Mutating a minibinder against a DUF2513 protein

A phenylalanine stands out at this binding site, the only aromatic residue on the strands that form part of it. It has a glutamate, an isoleucine and a leucine for company, and two proline-containing loops complete the surface. The target is a DUF2513 domain-containing protein from Croceicoccus marinus, or possibly one domain of it. The structures and binding effects described here are computed, and none has been measured.

The target sequence is: MTRDMDTVRSLLLAIAGRSSDQAKEPFNDERFSGDELDFYMPLLSERGLIKTEMFNPLGANNIWLSVRLTWDGHDFLDTIRDDEIWRQTKEGVQKAGGFSLDLLKALAKGLVKKKIETHTGVELDL

The starting binder, an 82-residue miniprotein, is: MEVLMFVYPDYVLVRNDGPPGLLVIVYKDGDDFVMYLRKDGQEVETRNDDFDAFIRELKETMELLGLEEQFKVMEEWLRERQ

Here is the predicted structure of the unmutated complex.
């Protein structure tokens, strides 16, 4: 399984969309297979975008007992919620020759900065 | 003590979110019935391929926890999968 930018965004949106009543509910969402969750959840946690609690039953997919976005996860997701920002971000990353979460984050941040500066006339130091 | 119960095709889970913490997961691993119990930071796993023996142990455990109604749901779930 290879890393897909749209799947990362969709998963982060799904995690962010959970209510406080779901804080103790295992993460189950029909849009994502167990193999997809086993692939992406550790990667997103390693990069500090989510925190999660996991149980590994032998011979089966992990159970994601709880999951939440970190502060950095919320910040990243907020930069890419806008569909046009997301489209431009993906184009920039694809032109760089492959998936890089660091590049994705940096490019999305820069595009949001440019949009704000264009709209407000205020120069930001990001 | 308030508990949350979640029933899925591949497992049944009960937990609370207070001191002491509680997590009970029941699932099937091939021919084995499995109960994972975590309470106050201690873990116990019970595994048995004999349905009747597993149900007796699960019942005793859940009754000690005061979770008799949740045991009935778990028993029905397991019976459909034996």
């Amino acid at each position: 399984m290879t890393r897909d930018m749209d799947t990362v965004r969709s998963l982060l949106l799904a995690i962010a969309g959970r209510s406080s009543d779901q804080a103790k509910e295992p993460f189950n969402d029909e849009r994502f297979s167990g193999d997809e969750l086993d692939f992406y959840m550790p990667l997103l946690s390693e990069r500090g975008l989510i925190k999660t609690e996991m149980f590994n039953p032998l011979g089966a997919n992990n159970i994601w007992l709880s999951v939440r976005l970190t502060w950095d996860g919320h910040d990243f997701l907020d930069t890419i919620r806008d569909d046009e920002i997301w489209r431009q971000t993906k184009e920039g990353v694809q032109k760089a020759g492959g998936f890089s979460l660091d590049l994705l984050k940096a490019l999305a941040k820069g595009l949001v900065k440019k949009k704000i500066e264009t709209h407000t006339g205020v120069e930001l130091d990001l | 003590m308030e508990v949350l119960m979640f029933v899925y095709p591949d497992y049944v889970l009960v937990r609370n979110d207070g001191p002491p913490g509680l997590l009970v997961i029941v699932y099937k691993d091939g021919d084995d019935f499995v109960m994972y119990l975590r309470k106050d930071g201690q873990e116990v796993e019970t595994r048995n391929d004999d349905f009747d023996a597993f149900i007796r142990e699960l019942k005793e455990t859940m009754e000690l926890l005061g979770l008799e109604e949740q045991f009935k749901v778990m028993e029905e779930w397991l019976r459909e999968r034996q």

The binder presents its strands to the target's Glu53, Phe55, Ile63 and Leu65, and to the loops running from Lys24 to Asn28 and from Pro57 to Ala60. Every mutation is in the binder. Each mutant is made from the best design so far, the incumbent, and compared with it.

1. After L4K+R15F, the binder likely binds far more loosely. Leu4, on its first strand, rests against the target's Lys24. Arg15, on its second, forms a salt bridge with the target's Glu53 and a hydrogen bond to the backbone of Leu65. The mutant yields no reliable model of the complex. Phenylalanine cannot make those polar bonds, and the new lysine may repel Lys24, but the two effects cannot be separated.

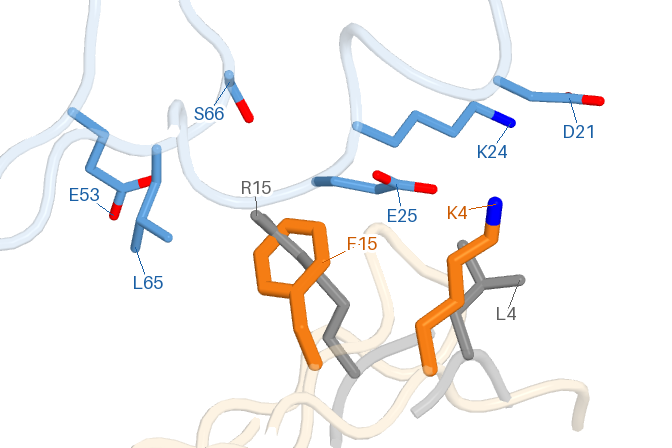
R15F and L4K near target residues including Lys24, Glu53 and Leu65, with old side chains in gray, new ones in orange and the target's residues in blue. Only one of the repeated predictions is pictured each time, with dashes for its possible hydrogen bonds; the description keeps to bonds found in a majority of the models.

2. The predicted binding call for V34S is no change. Position 34 lies on the binder's fourth strand, and neither valine nor the smaller, polar serine keeps in contact with the target. The starting design remains the incumbent.

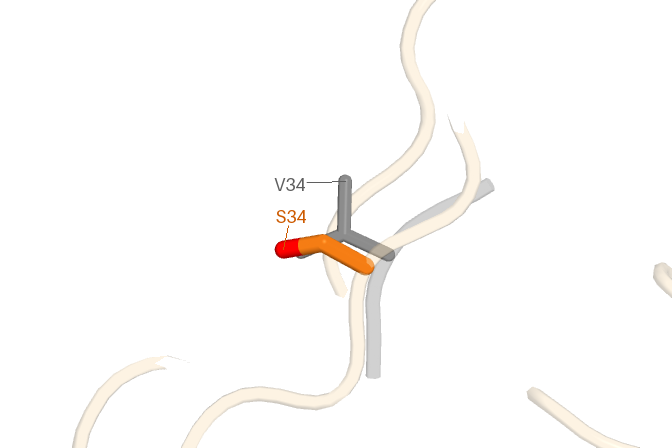
V34S, with no target residue near enough to be drawn.

3. The R38K variant is predicted to bring neither gain nor loss. Arg38, on the binder's fourth strand, forms a salt bridge with the target's Glu53. The shorter lysine keeps the positive charge but makes no lasting contact, so this particular bridge appears dispensable, at least while the charge stays.

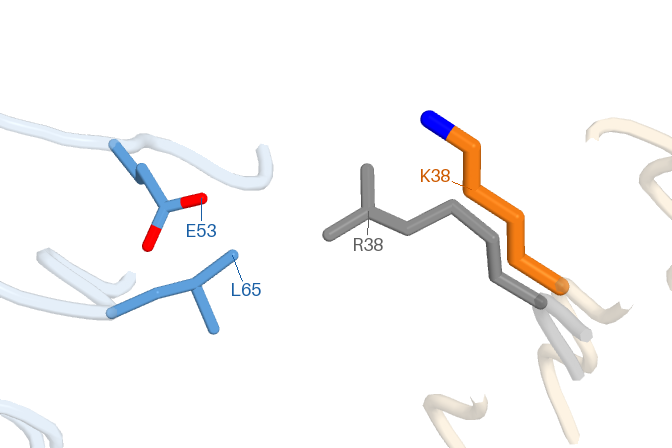
R38K beside the target's Glu53 and Leu65.

4. The modelled interaction of the R47A variant keeps about the strength of the incumbent's. Arg47, on the binder's fifth strand, only grazes the target's Leu58. Alanine gives up that marginal contact at no apparent cost.

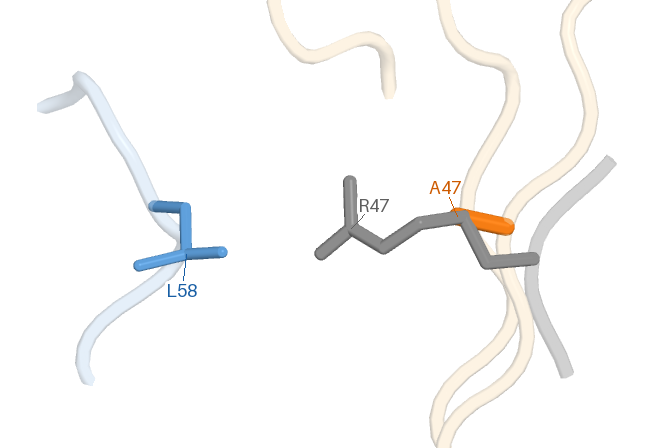
R47A near the target's Leu58.

5. With F6K+L13Y, predicted binding falls far below the incumbent's. Phe6, on the binder's first strand, lies across the target's Lys24, Glu25 and Pro26, while Leu13, on the second, just brushes Pro26 and Leu65. No dependable binding pose emerges for the mutant. Lysine removes a flat face suited to proline, and tyrosine may crowd the neighbouring space; either could be responsible.

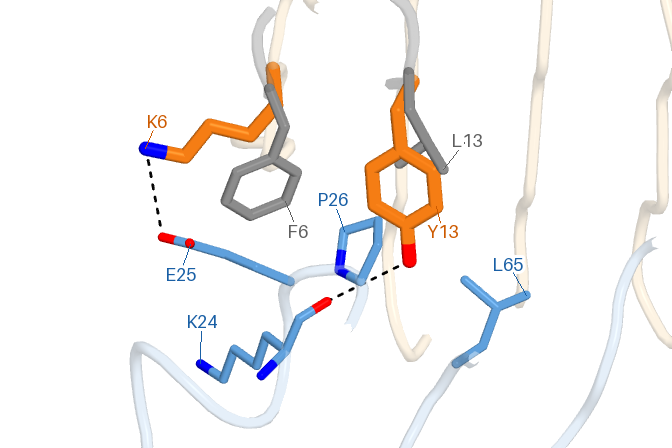
F6K and L13Y by the target's Lys24, Glu25, Pro26 and Leu65.

6. After F6W+K59R, the binder likely binds as before. Tryptophan covers the same target residues as phenylalanine, Lys24 to Pro26, although the binder's Arg15 no longer leans on Lys24. Position 59, on the binder's first helix, has no regular contact with either side chain. The larger ring seems to be accommodated, but the incumbent stays.

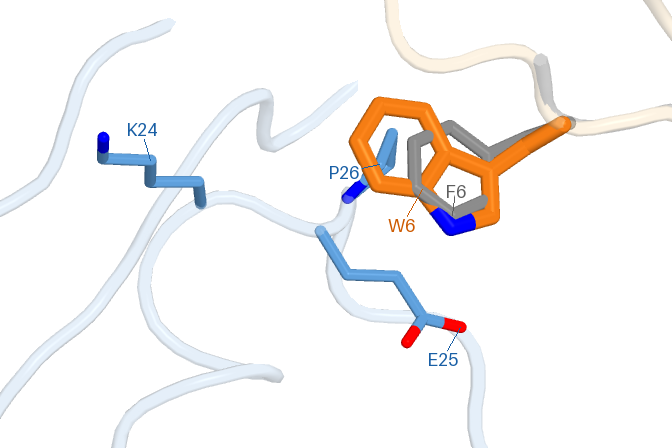
F6W against the target's Lys24, Glu25 and Pro26.

7. The computed call for Y11F+D17E is a large loss. Tyr11, on the binder's second strand, sits against the target's Pro26 and Ile63 and hydrogen-bonds to Asn28. Asp17, in a binder loop, touches the target's Lys24. Both substitutions look conservative, yet the complex can no longer be modelled with confidence. Losing the tyrosine hydroxyl is a plausible cause, though the longer acid at 17 may contribute.

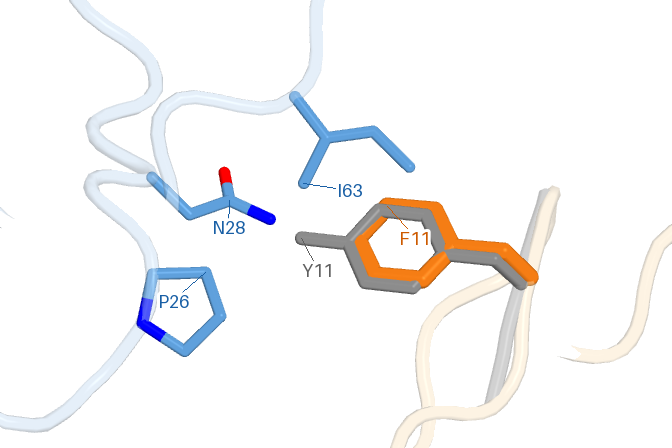
Y11F near the target's Pro26, Asn28 and Ile63.

8. The L13V+E45L variant is a keeper, predicted to bind the target better. Where leucine only brushed the target's Pro26 and Leu65, valine settles against both. The binder's Ile25 also reaches Leu65, while its Tyr8 loses a hydrogen bond to Glu25. A compact, β-branched residue suits a strand and may let the surfaces close together. Position 45, on the fifth strand, makes no sustained contact before or after, but an indirect contribution cannot be excluded. Both mutations enter the incumbent.

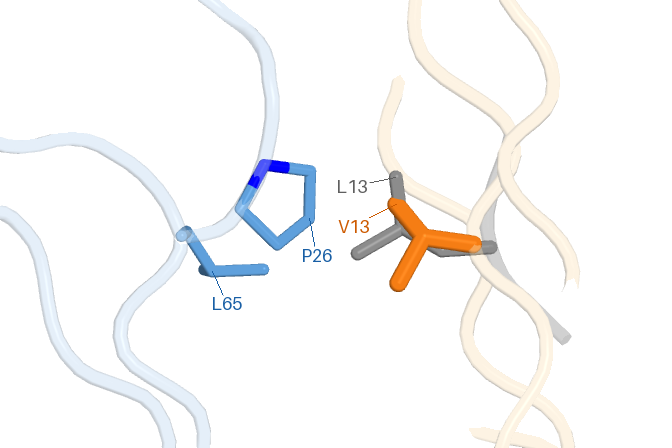
L13V with the target's Pro26 and Leu65.

9. The interaction of the F6W+D31R variant is expected to match the incumbent's in strength. Tryptophan again spans the target's Lys24 to Pro26, and loop position 31 stays out of steady contact. The binder's Tyr8 gains hydrogen bonds to the target's Glu25 and the Pro26 backbone, while its Arg15 loses touch with Lys24 and the Leu65 backbone. These shifts may offset each other, and neither mutation is kept.

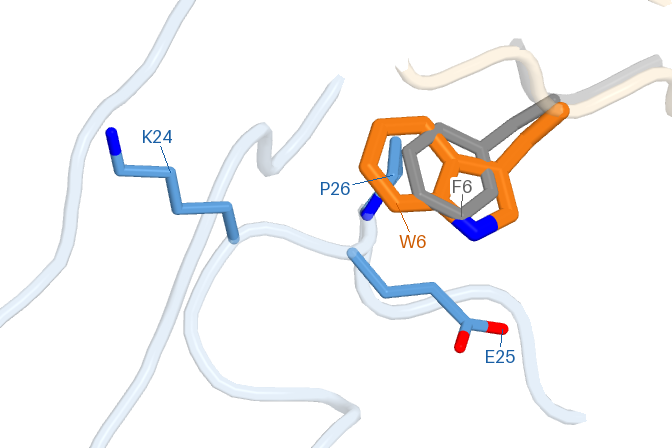
F6W alongside the target's Lys24, Glu25 and Pro26.

10. With D29V, predicted binding rises above the incumbent's. Aspartate, on the binder's third strand, hardly reaches the target's Leu58, whereas valine lies against Gly59. Glycine leaves the loop backbone exposed, and a small nonpolar group probably covers it more easily than a carboxylate that needs water. The binder's Tyr8 also bonds to the target's Glu25 again, and its Leu4 meets Lys24. This mutant becomes the incumbent.

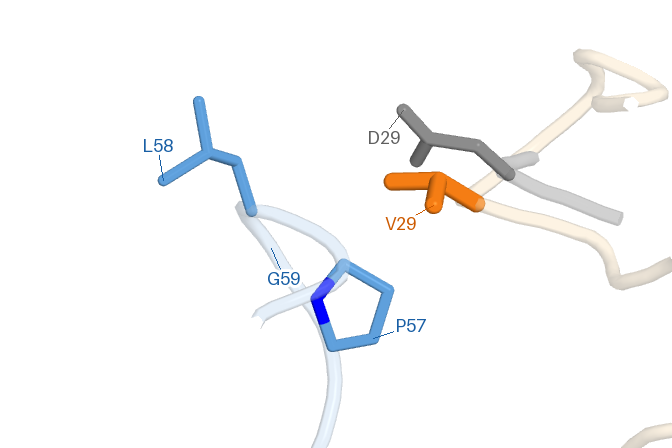
D29V beside the target's Pro57, Leu58 and Gly59.

11. After Y36Q, the binder likely binds much more weakly. Tyr36, on its fourth strand, rests on the target's Phe55. Glutamine still touches that ring but cannot offer an aromatic face. New contacts appear, including hydrogen bonds to the target's Ser66 and the Leu58 backbone, yet across the site the binder's Tyr8 and Tyr11 lose their hold on Asn28, and Tyr8 its bond to Glu25. The tyrosine at 36 may therefore help seat the whole sheet.

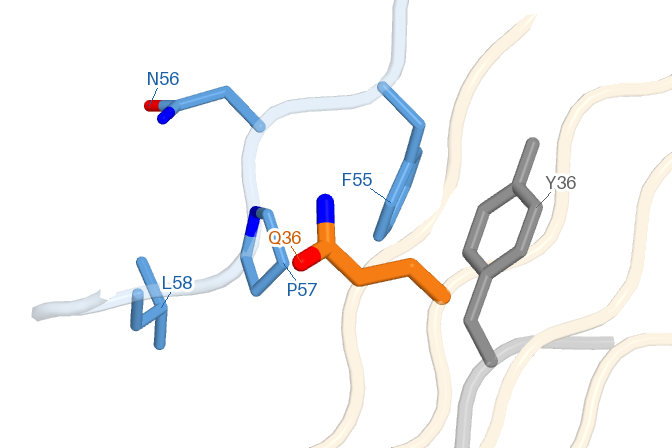
Y36Q by the target's Phe55, Asn56, Pro57 and Leu58.

12. The predicted call for D52E is no change. This position on the binder's first helix keeps its charge and has no persistent target contact with either acid. The binder's Arg15 moves near the like-charged Lys24 of the target, without evident penalty.

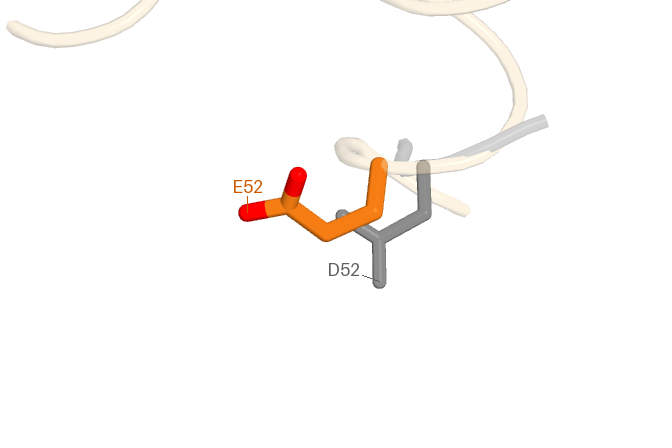
D52E, with no target residue within drawing range.

13. The F6E variant is dropped, with far worse predicted binding. The binder gives up the ring covering the target's Lys24, Glu25 and Pro26, and no credible pose remains. Here position 6 is changed alone. Since lysine also features in a large loss while tryptophan is tolerated, the likely need is a broad nonpolar face, which neither charged side chain supplies.

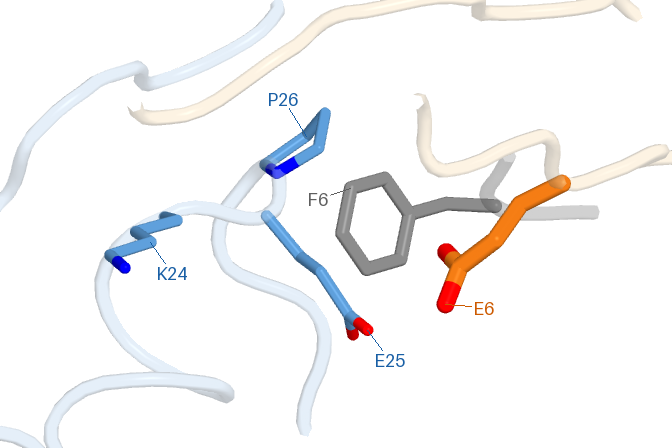
F6E near the target's Lys24, Glu25 and Pro26.

14. The modelled interaction of the D10K+R38E variant is much weaker than the incumbent's. Asp10, in a binder loop, loses its light contact with the target's Asn28. Position 38 loses its salt bridge to Glu53, and the binder's Arg15 its bond to the Leu65 backbone. Because R38K shed the same bridge harmlessly, repulsion between the new glutamate and Glu53 is a likelier explanation, though the charge reversal at 10 may share the blame.

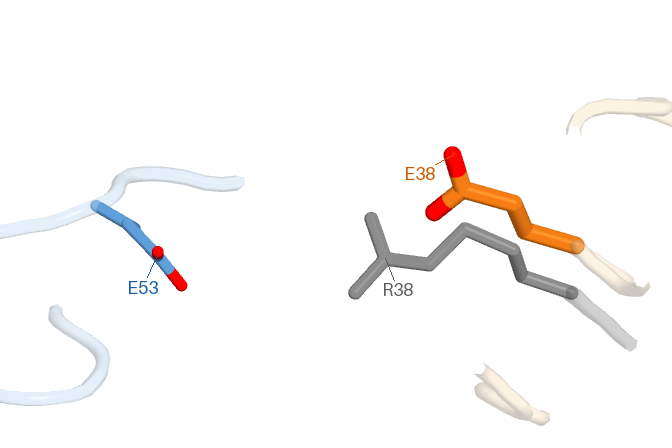
R38E near the target's Glu53.

15. With L4A+Y27A, predicted binding stays level with the incumbent's. The alanines abandon Leu4's contact with the target's Lys24 and, on the third strand, Tyr27's contacts with Phe55 and Pro57. The binder's Phe6 also slips off Lys24. Possibly in compensation, its Val29 reaches the target's Ala60 and its Arg47 bonds to the Pro57 backbone. A large side chain at the interface can thus be expendable, though the mutant offers no reason to switch.

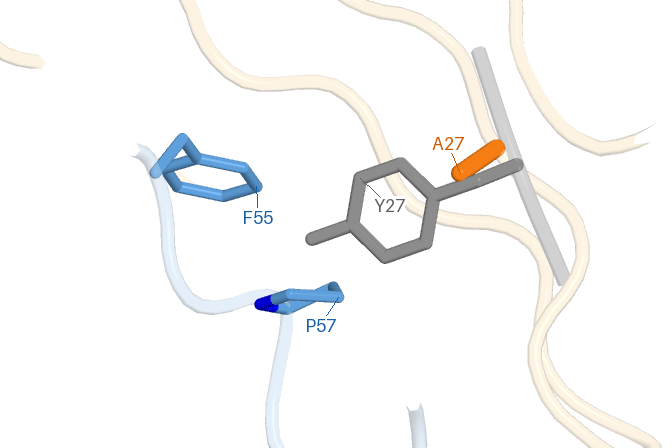
Y27A beside the target's Phe55 and Pro57.

16. After Y11V+R15Q, the binder likely binds far less well. Valine lacks the ring that meets the target's Pro26 and Ile63 and the hydroxyl that bonds to Asn28. Glutamine lacks the charge that pairs with Glu53. The mutant has no trustworthy pose. Every mutant altered at 11 or 15 fares this way, but neither position is ever changed alone.

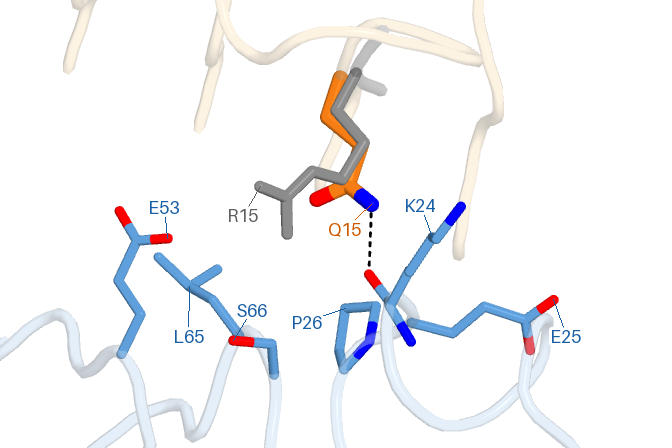
R15Q among target residues including Lys24, Glu53, Leu65 and Ser66.

17. The computed binding call for F6W+V34S is a gain. Tryptophan covers the target's Lys24 to Pro26 as phenylalanine does, and serine makes no steady contact. The binder's Leu4 actually leaves the target's Lys24, and its Arg15 loses the bond to the Leu65 backbone. The contacts do not explain the improvement. Both mutations appear in earlier neutral mutants, so the benefit may depend on their pairing or on the changes adopted since. Both are carried forward.

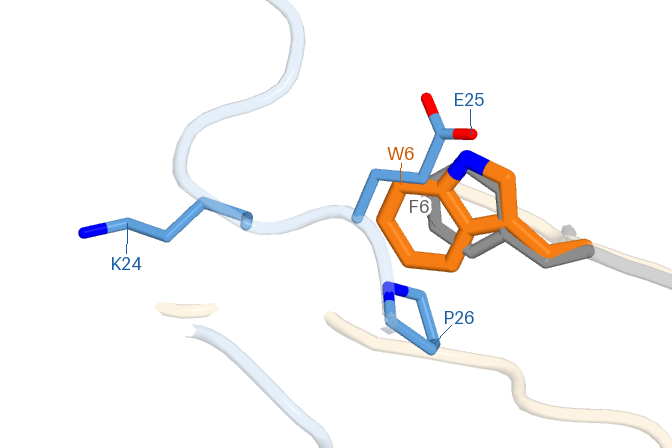
F6W next to the target's Lys24, Glu25 and Pro26.

18. The E2T+L4H variant is predicted to be no better and no worse. Neither loop position 2 nor strand position 4 holds a contact with the target, before or after. The binder's Tyr11 nestles against the target's Asn28 without a discernible benefit, and the incumbent stands.

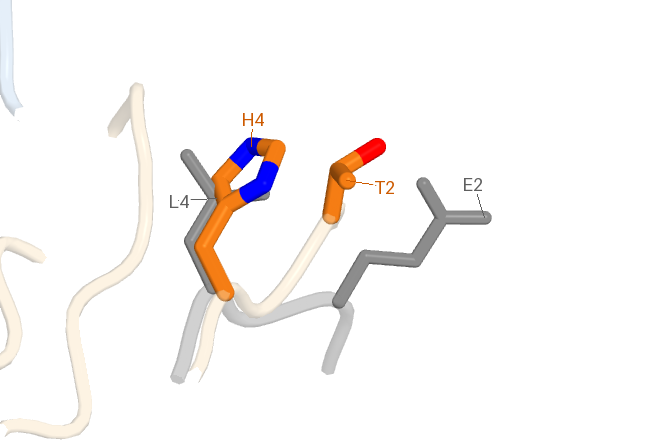
E2T and L4H, with no target residue close enough to show.

The best design overall is mutant 17, which carries F6W+L13V+D29V+V34S+E45L. Its interface is modelled with confidence, and it is predicted to bind far better than the starting binder.

Its sequence is: MEVLMWVYPDYVVVRNDGPPGLLVIVYKVGDDFSMYLRKDGQEVLTRNDDFDAFIRELKETMELLGLEEQFKVMEEWLRERQ

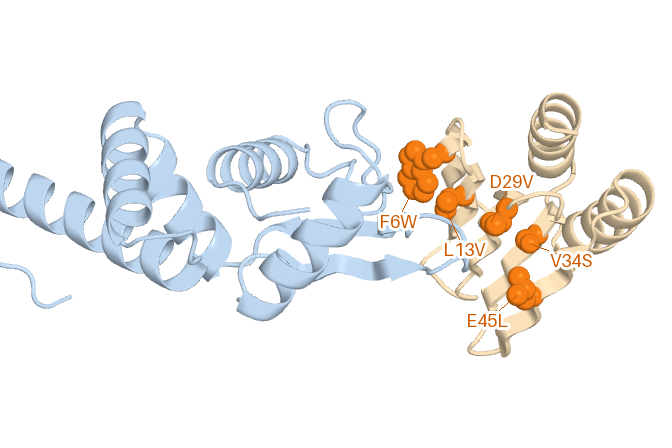
The final complex, with the target in pale blue, the binder in pale orange and the side chains that differ from the start as orange spheres.

The predictions favor a binder with aromatic residues on both sides of the site: tryptophan or phenylalanine at 6 over the target's Lys24 to Pro26, and tyrosine at 36 against Phe55. Single mutations support both positions. They also favor small nonpolar side chains, with valine at 29 against the target's Gly59 and, on evidence from a double mutant, valine at 13 against Pro26 and Leu65. The binder's Leu23 and Ile25 add to the cover of Leu65 but are untested.

Among polar contacts, the predictions favor keeping the binder's Tyr11 bonded to the target's Asn28 and its Arg15 paired with Glu53, with arginine or lysine at 38. The binder's Tyr8 and Asp10 also hydrogen-bond to the loop that carries Asn28, although their individual worth is unknown. Positions 4, 27 and 47 tolerate alanine. The changes to avoid are a charge at 6, glutamine in place of the ring at 36 and, less certainly, a bulky residue at 13 or an acid facing the target's Glu53.